Scientist: The target is a DUF4267 domain-containing protein from a Xanthomonadales bacterium: MNKQTKTLAWRSVGFWLAAALALSQLGNALRVAFGAQAYSVYMGLPLSGGEGASWVVVYALRAFFLGSFAGYLLITSRYRVLSTMALLALVMPLGDFYLVWQAGGSAGTLARHGLIAAVLVAAWISLDRLARRQPDEARA

The starting antibody Fv, numbered sequentially along each chain, is: VH: EVQLVESGGGLVKPGGSLKLSCAASGFSIGFYDVSWVRQTPEKRLELVAHIMGLRTPQYYPDTVKGRFTISRDNAKNTLYLQMSSLKSEDTAMYYCTRGPFIEGYFAYWGQGTTLTVSS VL: DIVMTQSHKFMSTSVGDRVSITCKASQDIEDDVAWYQQRPGQSPKLLIYSADDRNTGVPDRFTGSGSGTDFTFTISSVQAEDLAVYYCQQDDRWPYTFGGGTKLEIK

Computed backbone of the complex, before any changes:
Amino acid sequence: MNKQTKTLAWRSVGFWLAAALALSQLGNALRVAFGAQAYSVYMGLPLSGGEGASWVVVYALRAFFLGSFAGYLLITSRYRVLSTMALLALVMPLGDFYLVWQAGGSAGTLARHGLIAAVLVAAWISLDRLARRQPDEARA
Amino acid sequence: EVQLVESGGGLVKPGGSLKLSCAASGFSIGFYDVSWVRQTPEKRLELVAHIMGLRTPQYYPDTVKGRFTISRDNAKNTLYLQMSSLKSEDTAMYYCTRGPFIEGYFAYWGQGTTLTVSS
Amino acid sequence: DIVMTQSHKFMSTSVGDRVSITCKASQDIEDDVAWYQQRPGQSPKLLIYSADDRNTGVPDRFTGSGSGTDFTFTISSVQAEDLAVYYCQQDDRWPYTFGGGTKLEIK
């Protein structure tokens, strides 16, 4: 019955979720390059004055690393590693949600961090399904 | 059009060695998962070697591990199966296969090449 | 490893008949089953993937069904050229494994 809606795209959901997450991290790094203050407002933790802009840039360096590393893992089809990475990465949107909530952030900003957490859970599960289709790297 | 053409089969004595080749056309062999599947005289199909597109490692079942090596030459667009310490149970038709992206089924098959291991 | 079992090694039928070939997986593999046809002297040919999706160019008389552990391949109106061995194969988990095959004989 629902078999007719199955497509190659459904079986590759984990691949495309990981690609979207990797690109979003690279995009965040670029957004910081165009303005650390503006990015802090988007994040839901606006800077007070001009102080702390260098810490947003420090974050951007980590975002670039995460996006690049996830991209490398995706290109080399390391889906088990990506699945684990998605699970462990949950600390970021959940922590961000807590910090924005403590700071009195808007419902829209809180929802964005919650959505990111939901996407990471979906990526964790779907990448695990892709990984079981491959040779175990430890058994190679 | 995707084509896979195997060659290099023949008659070999037990303990011998042989290298099979698979010439690919219509696609770049370095971007796709490619495999060797053999068919025994009893008509059973068995995956015997697999190499992933842009990544290593390779897979071998225990029956051939340590004796068979899959490899490819992207410049020649050719897949290889190096077989050594051959046994009579390695007698089979050997097929070169390719599946679609991320899927584990075999959409493309060569015509096969026969290996016979006999004294 | 997942064992794929085709309980009938041989089946006889007549042109125009409906025939169904079964395949049982040793564990739940969702819909991750492919079906292959191998005519005498030829290489295997993919007919069905994902349990019920026909490969490009495969006639409508070939269908697949099932999920979980029990899968069925059906030829709705057998033709003379359908004399072949039919294999199921799972691609749910590494390593990919094949059924033993079912030889379809035409009376």

Colleague: All the structures and binding outcomes here are computed, not measured.

Scientist: What happens with heavy-chain p.Arg55Leu and light-chain p.Trp94Leu?

Colleague: These sit in CDR-H2 and CDR-L3, with unknown contacts because the starting Fv has no reliable placement. The pair ranks lower. Its placement is also uncertain, so contacts offer no explanation.

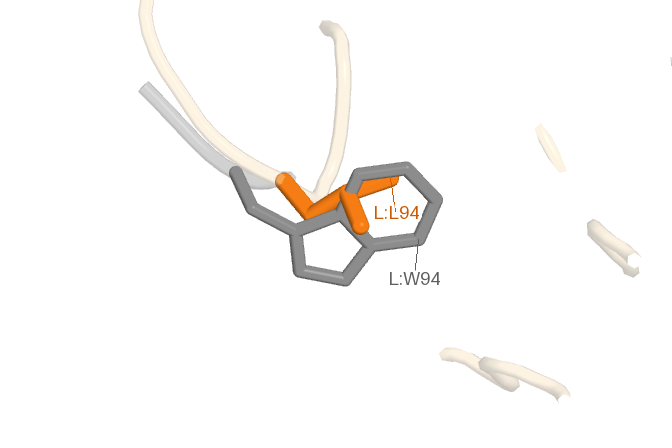
Light-chain p.Trp94Leu, old binder overlaid on the new pose, with the old side chain gray and the new one orange; target residues, blue in close-ups, are too distant to appear. Each close-up shows one of several predicted models, with close polar atoms joined by dashes; the text goes by what most predictions agree on, which may be fewer bonds.

Scientist: And light-chain p.Arg93Gln/p.Trp94Met?

Colleague: Neither CDR-L3 residue has a known partner. This scores below the start, still without a trustworthy pose, so the start remains the template.

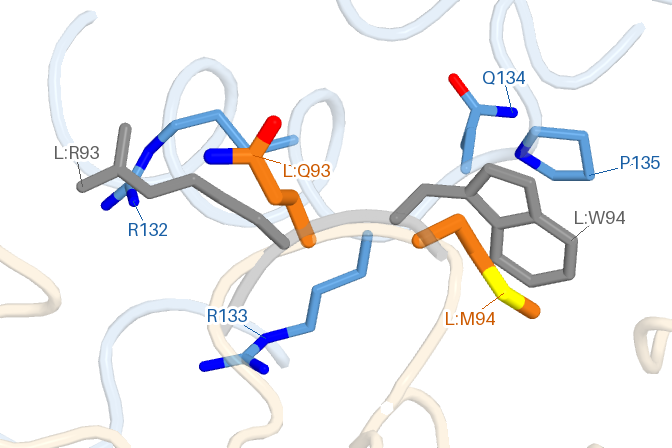
Light-chain p.Arg93Gln/p.Trp94Met with target Arg132, Arg133, Gln134 and Pro135.

Scientist: What about heavy-chain p.Gly53Lys with light-chain p.Asp53Thr?

Colleague: The old contacts in CDR-H2 and CDR-L2 are again unknown. The pair is expected to help and becomes the template. A pose emerges, with Lys53 hydrogen-bonding to target Ser77 and Thr53 making no lasting contact. The lysine may anchor its loop, though neither substitution is tested alone.

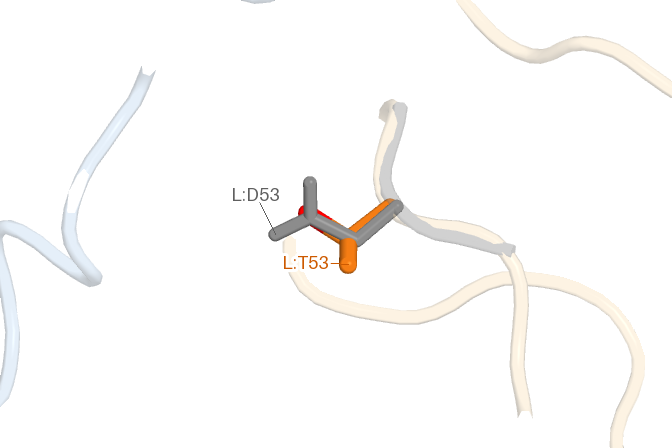
Light-chain p.Asp53Thr, old binder overlaid on the new pose, with no target residue near enough to show.

Scientist: Next, heavy-chain p.Arg55Tyr and light-chain p.Asp52Tyr?

Colleague: Arg55 lies against target Arg78, despite their like charges, and forms a salt bridge with target Glu137. Asp52, in CDR-L2, grazes target Thr7. The modelled interaction gets weaker. Tyr55 rests on target Thr76 and Tyr52 on target Gln4, while light-chain Asp31 gains a hydrogen bond to target Thr7. These may not replace the arginine's longer-reaching contacts.

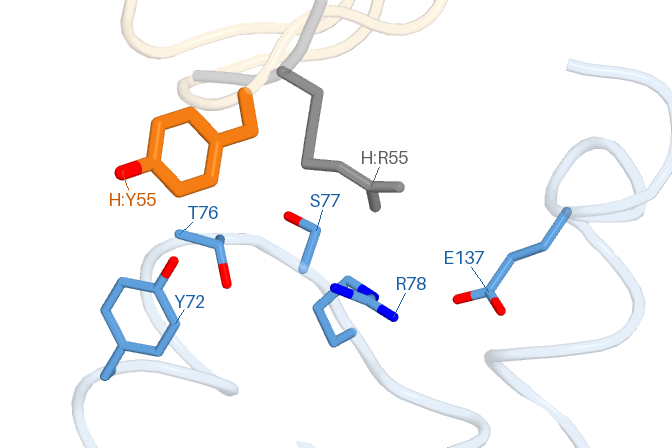
Heavy-chain p.Arg55Tyr with target Thr76, Arg78 and Glu137.

Scientist: How about heavy-chain p.Met52Phe with light-chain p.Asp32Arg?

Colleague: Met52, in CDR-H2, leans on target Gln134, and Asp32, in CDR-L1, pairs with target Arg11 and Arg133. This is expected to hurt, and the pose becomes unreliable. Putting a positive charge beside two arginines is a plausible cause, though the phenylalanine may contribute.

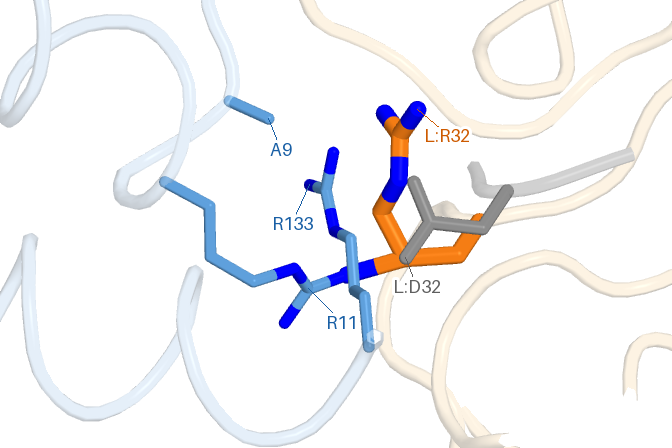
Light-chain p.Asp32Arg with target Ala9, Arg11 and Arg133.

Scientist: Suppose we combine heavy-chain p.Gln58Gly/p.Ile102Val and light-chain p.Tyr49Trp/p.Trp94Phe.

Colleague: Gln58, in CDR-H2, brushes target Ala140, and Ile102, in CDR-H3, meets target Phe15. Framework Tyr49 has no regular partner, while Trp94 covers target Gln134 and Pro135. The combination ranks higher and becomes the template.

Val102 now nestles against target Ser12, Phe15 and Leu130, and Trp49 reaches target Lys6 and Ala9. Phe94 keeps target Pro135, and Gly58 makes no stable contact. Broader packing may outweigh what the heavy chain loses: Arg55's salt bridge and Glu103's hydrogen bonds to target Ser77 and Tyr79. No single substitution can take the credit.

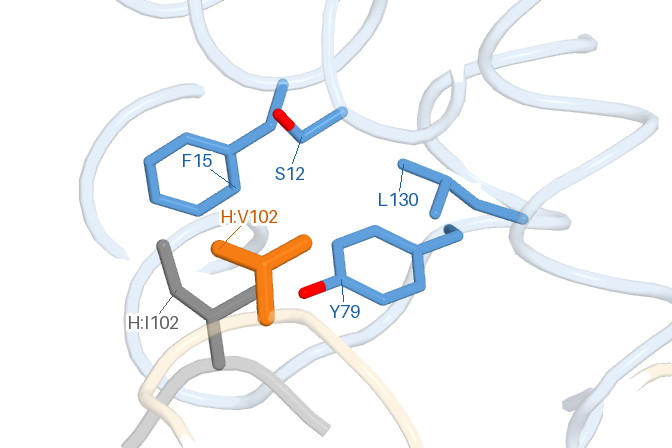
Heavy-chain p.Ile102Val with target Ser12, Phe15, Tyr79 and Leu130.

Scientist: What does heavy-chain p.Lys53Asn do with light-chain p.Thr53Ile?

Colleague: Lys53 hydrogen-bonds to target Ser77, and Thr53 has no partner. The variant scores below the template. Asn53 keeps that bond and adds one to the target's Ile75 backbone, while Ile53 stays unengaged. The pose shifts, bringing heavy-chain Met52 onto target Ala138 but taking light-chain Trp49 off target Lys6. Perhaps the shorter donor bonds at a cost to the wider fit.

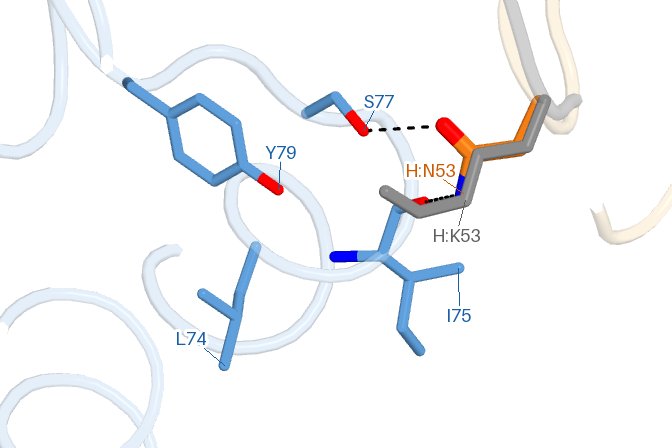
Heavy-chain p.Lys53Asn with target Leu74, Ile75, Ser77 and Tyr79.

Scientist: And heavy-chain p.Arg55His/p.Tyr59Asp?

Colleague: Arg55 lies along target Arg78 and bonds to the backbones of target Thr76 and Ala138. Tyr59, also in CDR-H2, covers target Pro135, Glu137 and Ala138. The pair is expected to reduce affinity. His55 retains only the Thr76 bond, and Asp59 keeps Pro135 while pairing with target Arg139. Light-chain Trp49 also leaves target Lys6. One new salt bridge apparently cannot replace the reach of two large side chains.

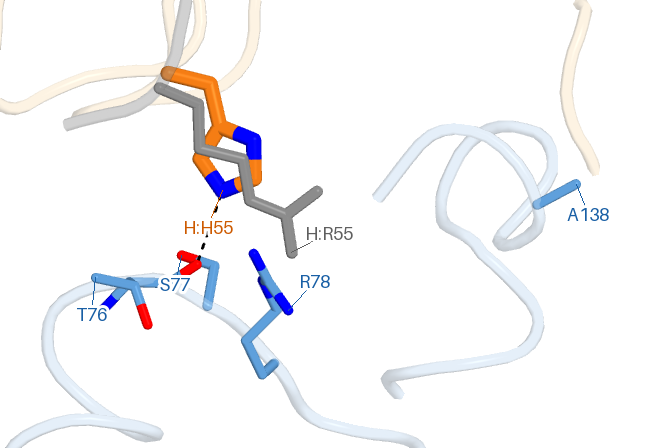
Heavy-chain p.Arg55His with target Thr76, Ser77, Arg78 and Ala138.

Scientist: What about heavy-chain p.Leu54Phe with light-chain p.Thr53Asp?

Colleague: Leu54, in CDR-H2, sits against target Ile75, and Thr53 is free. The ranking is about level, so the template stays. Phe54 also meets Ile75, and heavy-chain Met52 gains target Ala138. Asp53 forms a salt bridge with target Lys6, which light-chain Trp49 stops touching, so gains and losses may cancel.

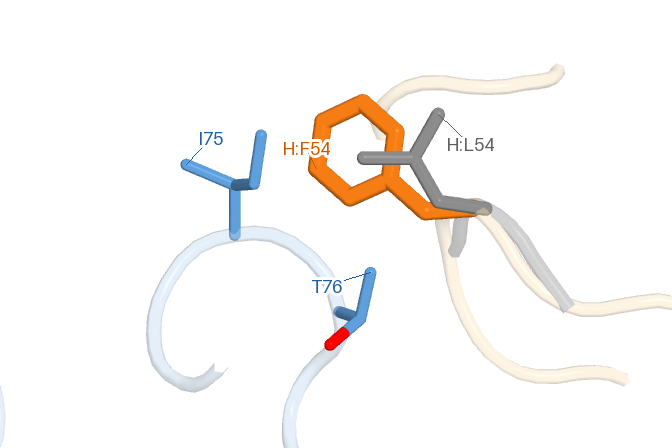
Heavy-chain p.Leu54Phe, old binder overlaid on the new pose, with target Ile75 and Thr76.

Scientist: Now take heavy-chain p.Leu54Glu with light-chain p.Asp32Gln/p.Thr53Asn/p.Asp91Gly.

Colleague: Leu54 contacts target Ile75, and Thr53 nothing consistently. Asp32 and CDR-L3's Asp91 both pair with target Arg11, and Asp32 with target Arg133 too. The modelled interaction gets much weaker.

Gln32 still touches Arg11 and hydrogen-bonds to Arg133, but the salt bridges are gone. Gly91 and Glu54 only skim the target, and Asn53 stays free. The pose moves, separating heavy-chain Val102 from target Ser12 and light-chain Trp49 from target Lys6. Removing two acids from an arginine-rich patch is the likeliest cause.

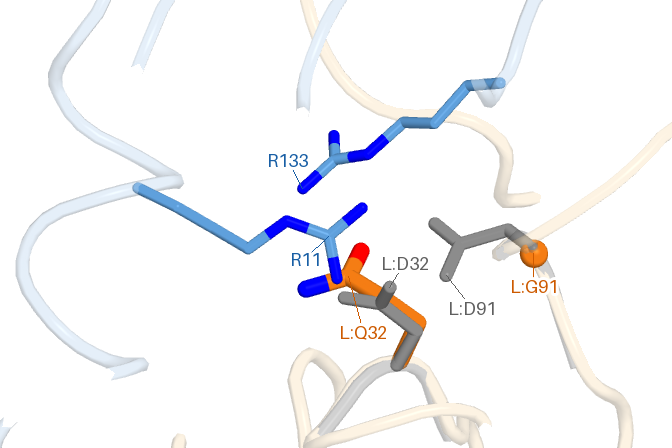
Light-chain p.Asp32Gln/p.Asp91Gly, old binder overlaid on the new pose, with target Arg11 and Arg133.

Scientist: And heavy-chain p.Leu54Gly with light-chain p.Asp92Phe?

Colleague: Leu54 rests on target Ile75, while Asp92, in CDR-L3, only grazes target Arg132 and Arg133. This step is expected to enhance affinity and becomes the template.

Phe92 lies against Arg132 and bonds to it through its own backbone, and light-chain Arg93 no longer sits near that like charge. Gly54 hardly contacts the target, but neighbouring Lys53 gains hydrogen bonds to target Tyr79, the target's Leu74 backbone and, through its own backbone, target Ser77. Glycine may let the loop settle while the ring covers the arginine's flank.

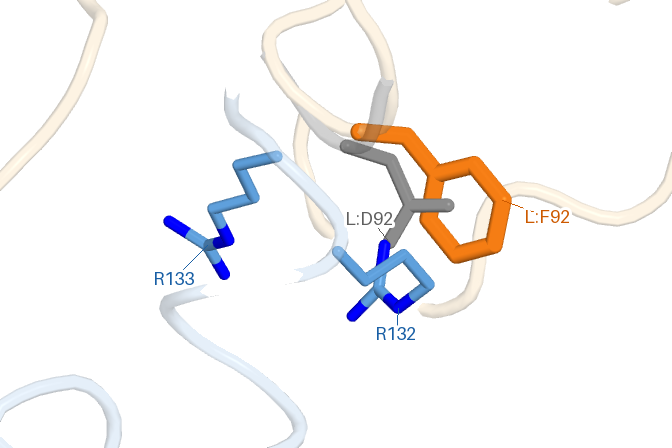
Light-chain p.Asp92Phe with target Arg132 and Arg133.

Scientist: How does heavy-chain p.Tyr59Ile/p.Val102His fare?

Colleague: Tyr59 spans target Pro135, Glu137 and Ala138, and Val102 fits among target Ser12, Phe15 and Leu130. The pair ranks far lower. Ile59 meets target Pro135 and Arg139, while His102 keeps only Phe15. The pose shifts, and light-chain Phe92 loses its hydrogen bond. A polar ring probably suits this largely hydrophobic spot poorly, and losing the tyrosine may add to that.

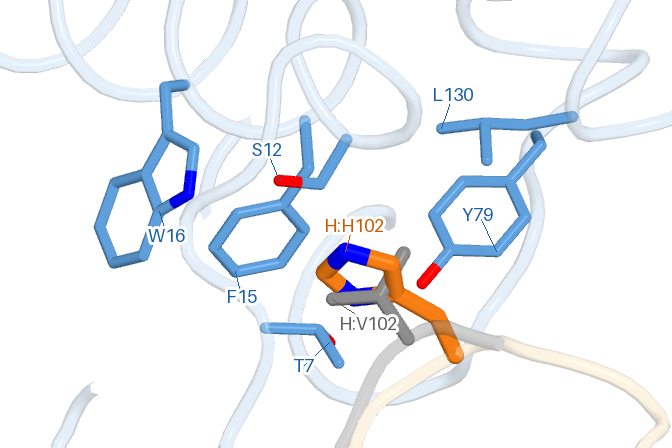
Heavy-chain p.Val102His with target Ser12, Phe15, Trp16 and Leu130.

Scientist: What of heavy-chain p.Phe31Tyr/p.Arg55Gln/p.Arg98Trp/p.Phe101Asp?

Colleague: Phe31, in CDR-H1, brushes target Ile75. Arg55 lies on target Thr76 and Arg78 and bonds to the target's Ala138 backbone. In CDR-H3, Arg98 has no partner, while Phe101 presses against target Phe15 and Trp16. The set scores far below the template.

Tyr31 and Trp98 make no lasting contact. Gln55 keeps Arg78 and bonds to the Thr76 backbone, but Asp101 merely skims target Phe15 and Tyr79. Despite a few gains elsewhere, heavy-chain Lys53 loses target Tyr79, and heavy-chain Glu103 its salt bridge with target Arg133. Placing an acid against an aromatic patch is a likely contributor.

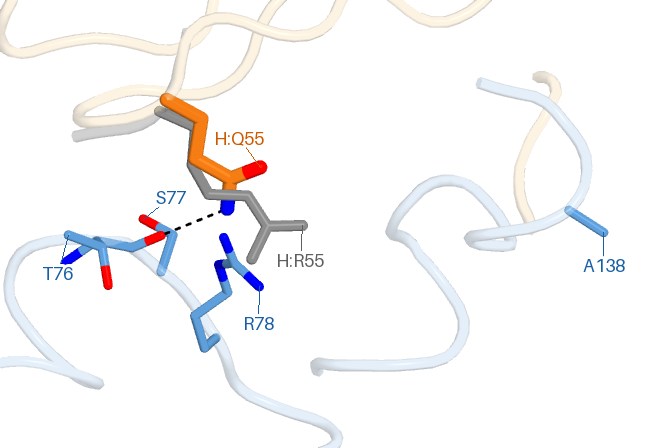
Heavy-chain p.Arg55Gln with target Thr76, Ser77, Arg78 and Ala138.

Scientist: And heavy-chain p.Met52His/p.Gly54Phe?

Colleague: Met52 touches target Gln134, Pro135 and Ala138, while Gly54 grazes target Ile75 and Thr76. This is expected to hurt considerably. His52 retains only Gln134. Phe54 packs against Ile75 and Thr76, but the pose shifts, costing heavy-chain Lys53 two hydrogen bonds and heavy-chain Glu103 its salt bridge with target Arg133. Phenylalanine was tolerated in place of leucine earlier, so the cause may be losing methionine's packing and glycine's freedom together.

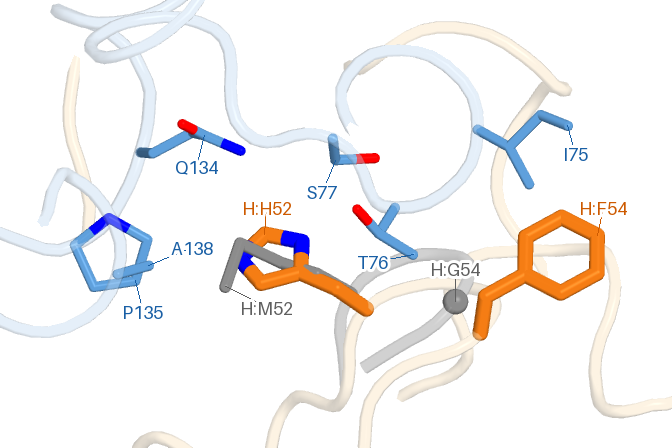
Heavy-chain p.Met52His/p.Gly54Phe with target Ile75, Thr76, Gln134, Pro135 and Ala138.

Scientist: What about heavy-chain p.Lys53Leu with light-chain p.Phe92Asp?

Colleague: Lys53 bonds to target Leu74, Ser77 and Tyr79, and Phe92 holds target Arg132. The variant ranks lower. Leu53 lies against target Ile75 and Ser77, but its side chain cannot hydrogen-bond, so only the backbone bond survives. Asp92 forms a salt bridge with Arg132. As the pose shifts, heavy-chain Arg55 gains hydrogen bonds and heavy-chain Glu103 loses its salt bridge with target Arg11. The new polar contacts seem not to repay these losses.

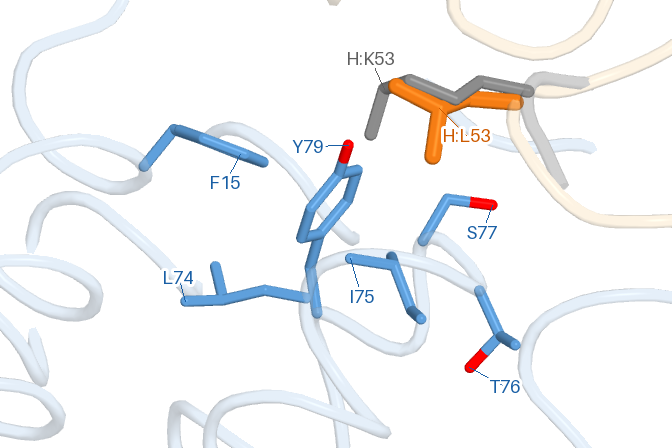
Heavy-chain p.Lys53Leu with target Leu74, Ile75, Ser77 and Tyr79.

Scientist: Then heavy-chain p.Gly54Gln with light-chain p.Tyr96Asp?

Colleague: Gly54 just brushes target Ile75 and Thr76, and Tyr96, in CDR-L3, bonds to the target's Arg133 backbone. The modelled interaction weakens. Gln54 packs against both its neighbours on the target, but heavy-chain Lys53 loses the same two bonds as with Phe54, suggesting that a side chain here disturbs the loop. Asp96, probably too short, loses contact, and light-chain Phe92's hydrogen bond goes too.

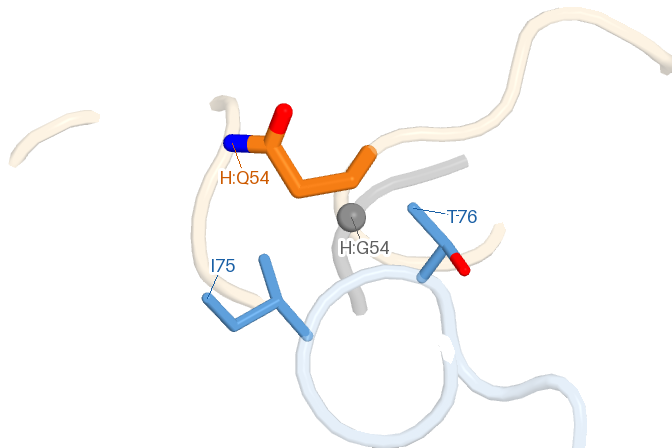
Heavy-chain p.Gly54Gln with target Ile75 and Thr76.

Scientist: And heavy-chain p.Arg55Glu with light-chain p.Phe94Trp?

Colleague: Arg55 contacts target Thr76, Arg78 and Ala138, and Phe94 rests on target Pro135. The pair is expected to reduce affinity. Glu55 only grazes Thr76 and Arg78, forming no salt bridge. Trp94 keeps Pro135 and adds a backbone bond with target Arg133. However, light-chain Arg93 moves against the like-charged target Arg132, and heavy-chain Glu103 loses its salt bridges with target Arg11 and Arg133. Reach may matter more than charge at heavy-chain position 55.

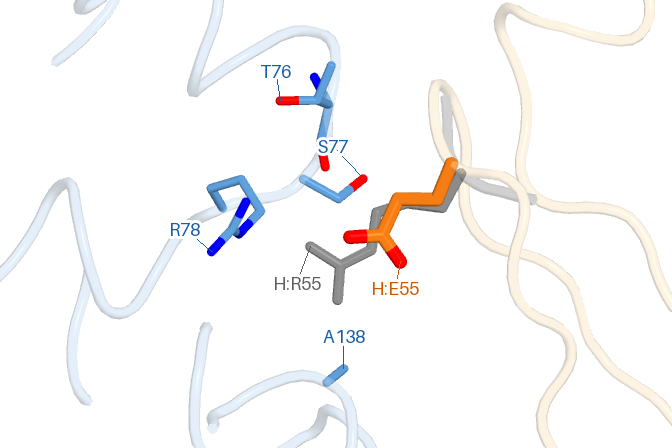
Heavy-chain p.Arg55Glu with target Thr76, Ser77, Arg78 and Ala138.

Scientist: Which design comes out best overall?

Colleague: The one carrying heavy-chain p.Gly53Lys/p.Leu54Gly/p.Gln58Gly/p.Ile102Val and light-chain p.Tyr49Trp/p.Asp53Thr/p.Asp92Phe/p.Trp94Phe. It ranks far above the start, with a moderately confident predicted interface.

Its sequence is: VH: EVQLVESGGGLVKPGGSLKLSCAASGFSIGFYDVSWVRQTPEKRLELVAHIMKGRTPGYYPDTVKGRFTISRDNAKNTLYLQMSSLKSEDTAMYYCTRGPFVEGYFAYWGQGTTLTVSS VL: DIVMTQSHKFMSTSVGDRVSITCKASQDIEDDVAWYQQRPGQSPKLLIWSADTRNTGVPDRFTGSGSGTDFTFTISSVQAEDLAVYYCQQDFRFPYTFGGGTKLEIK

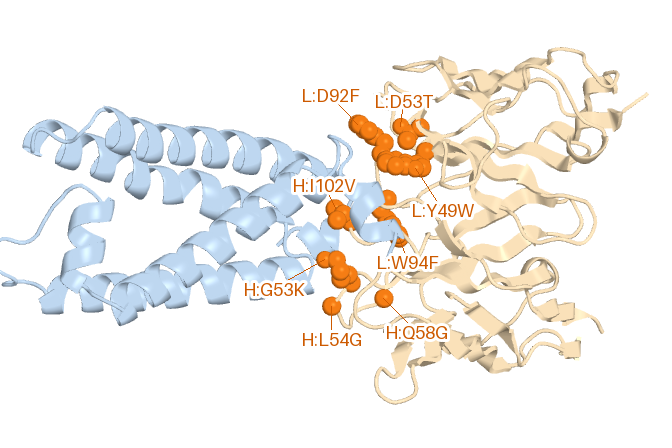
The whole final complex, with the target pale blue, the binder pale orange and side chains that differ from the start as orange spheres.

Scientist: So what does this target want from a binder?

Colleague: The predictions favor acids facing target Arg11, Arg129, Arg132 and Arg133, supplied by light-chain Glu30, Asp32 and Asp91 and heavy-chain Glu103. They favor hydrophobic side chains at heavy-chain 101 and 102, one aromatic and one compact, against target Phe15, Trp16 and Leu130.

The target's loop around Ser77 appears to suit the long hydrogen-bond donors of heavy-chain Lys53 and Arg55, with glycine between them. Heavy-chain Met52 and Tyr59 and light-chain Phe94 cover the surface around target Pro135. Light-chain Trp49, Phe92 and Tyr96 add aromatic side chains at target Lys6, Arg132 and Arg133, respectively.

Since the substitutions always come in groups, these preferences are inferences. The predictions argue against neutralizing or reversing the light-chain acids at 32 and 91, putting polar residues at heavy-chain 101 or 102, and giving up broad packing or a hydrogen-bond network for a single salt bridge.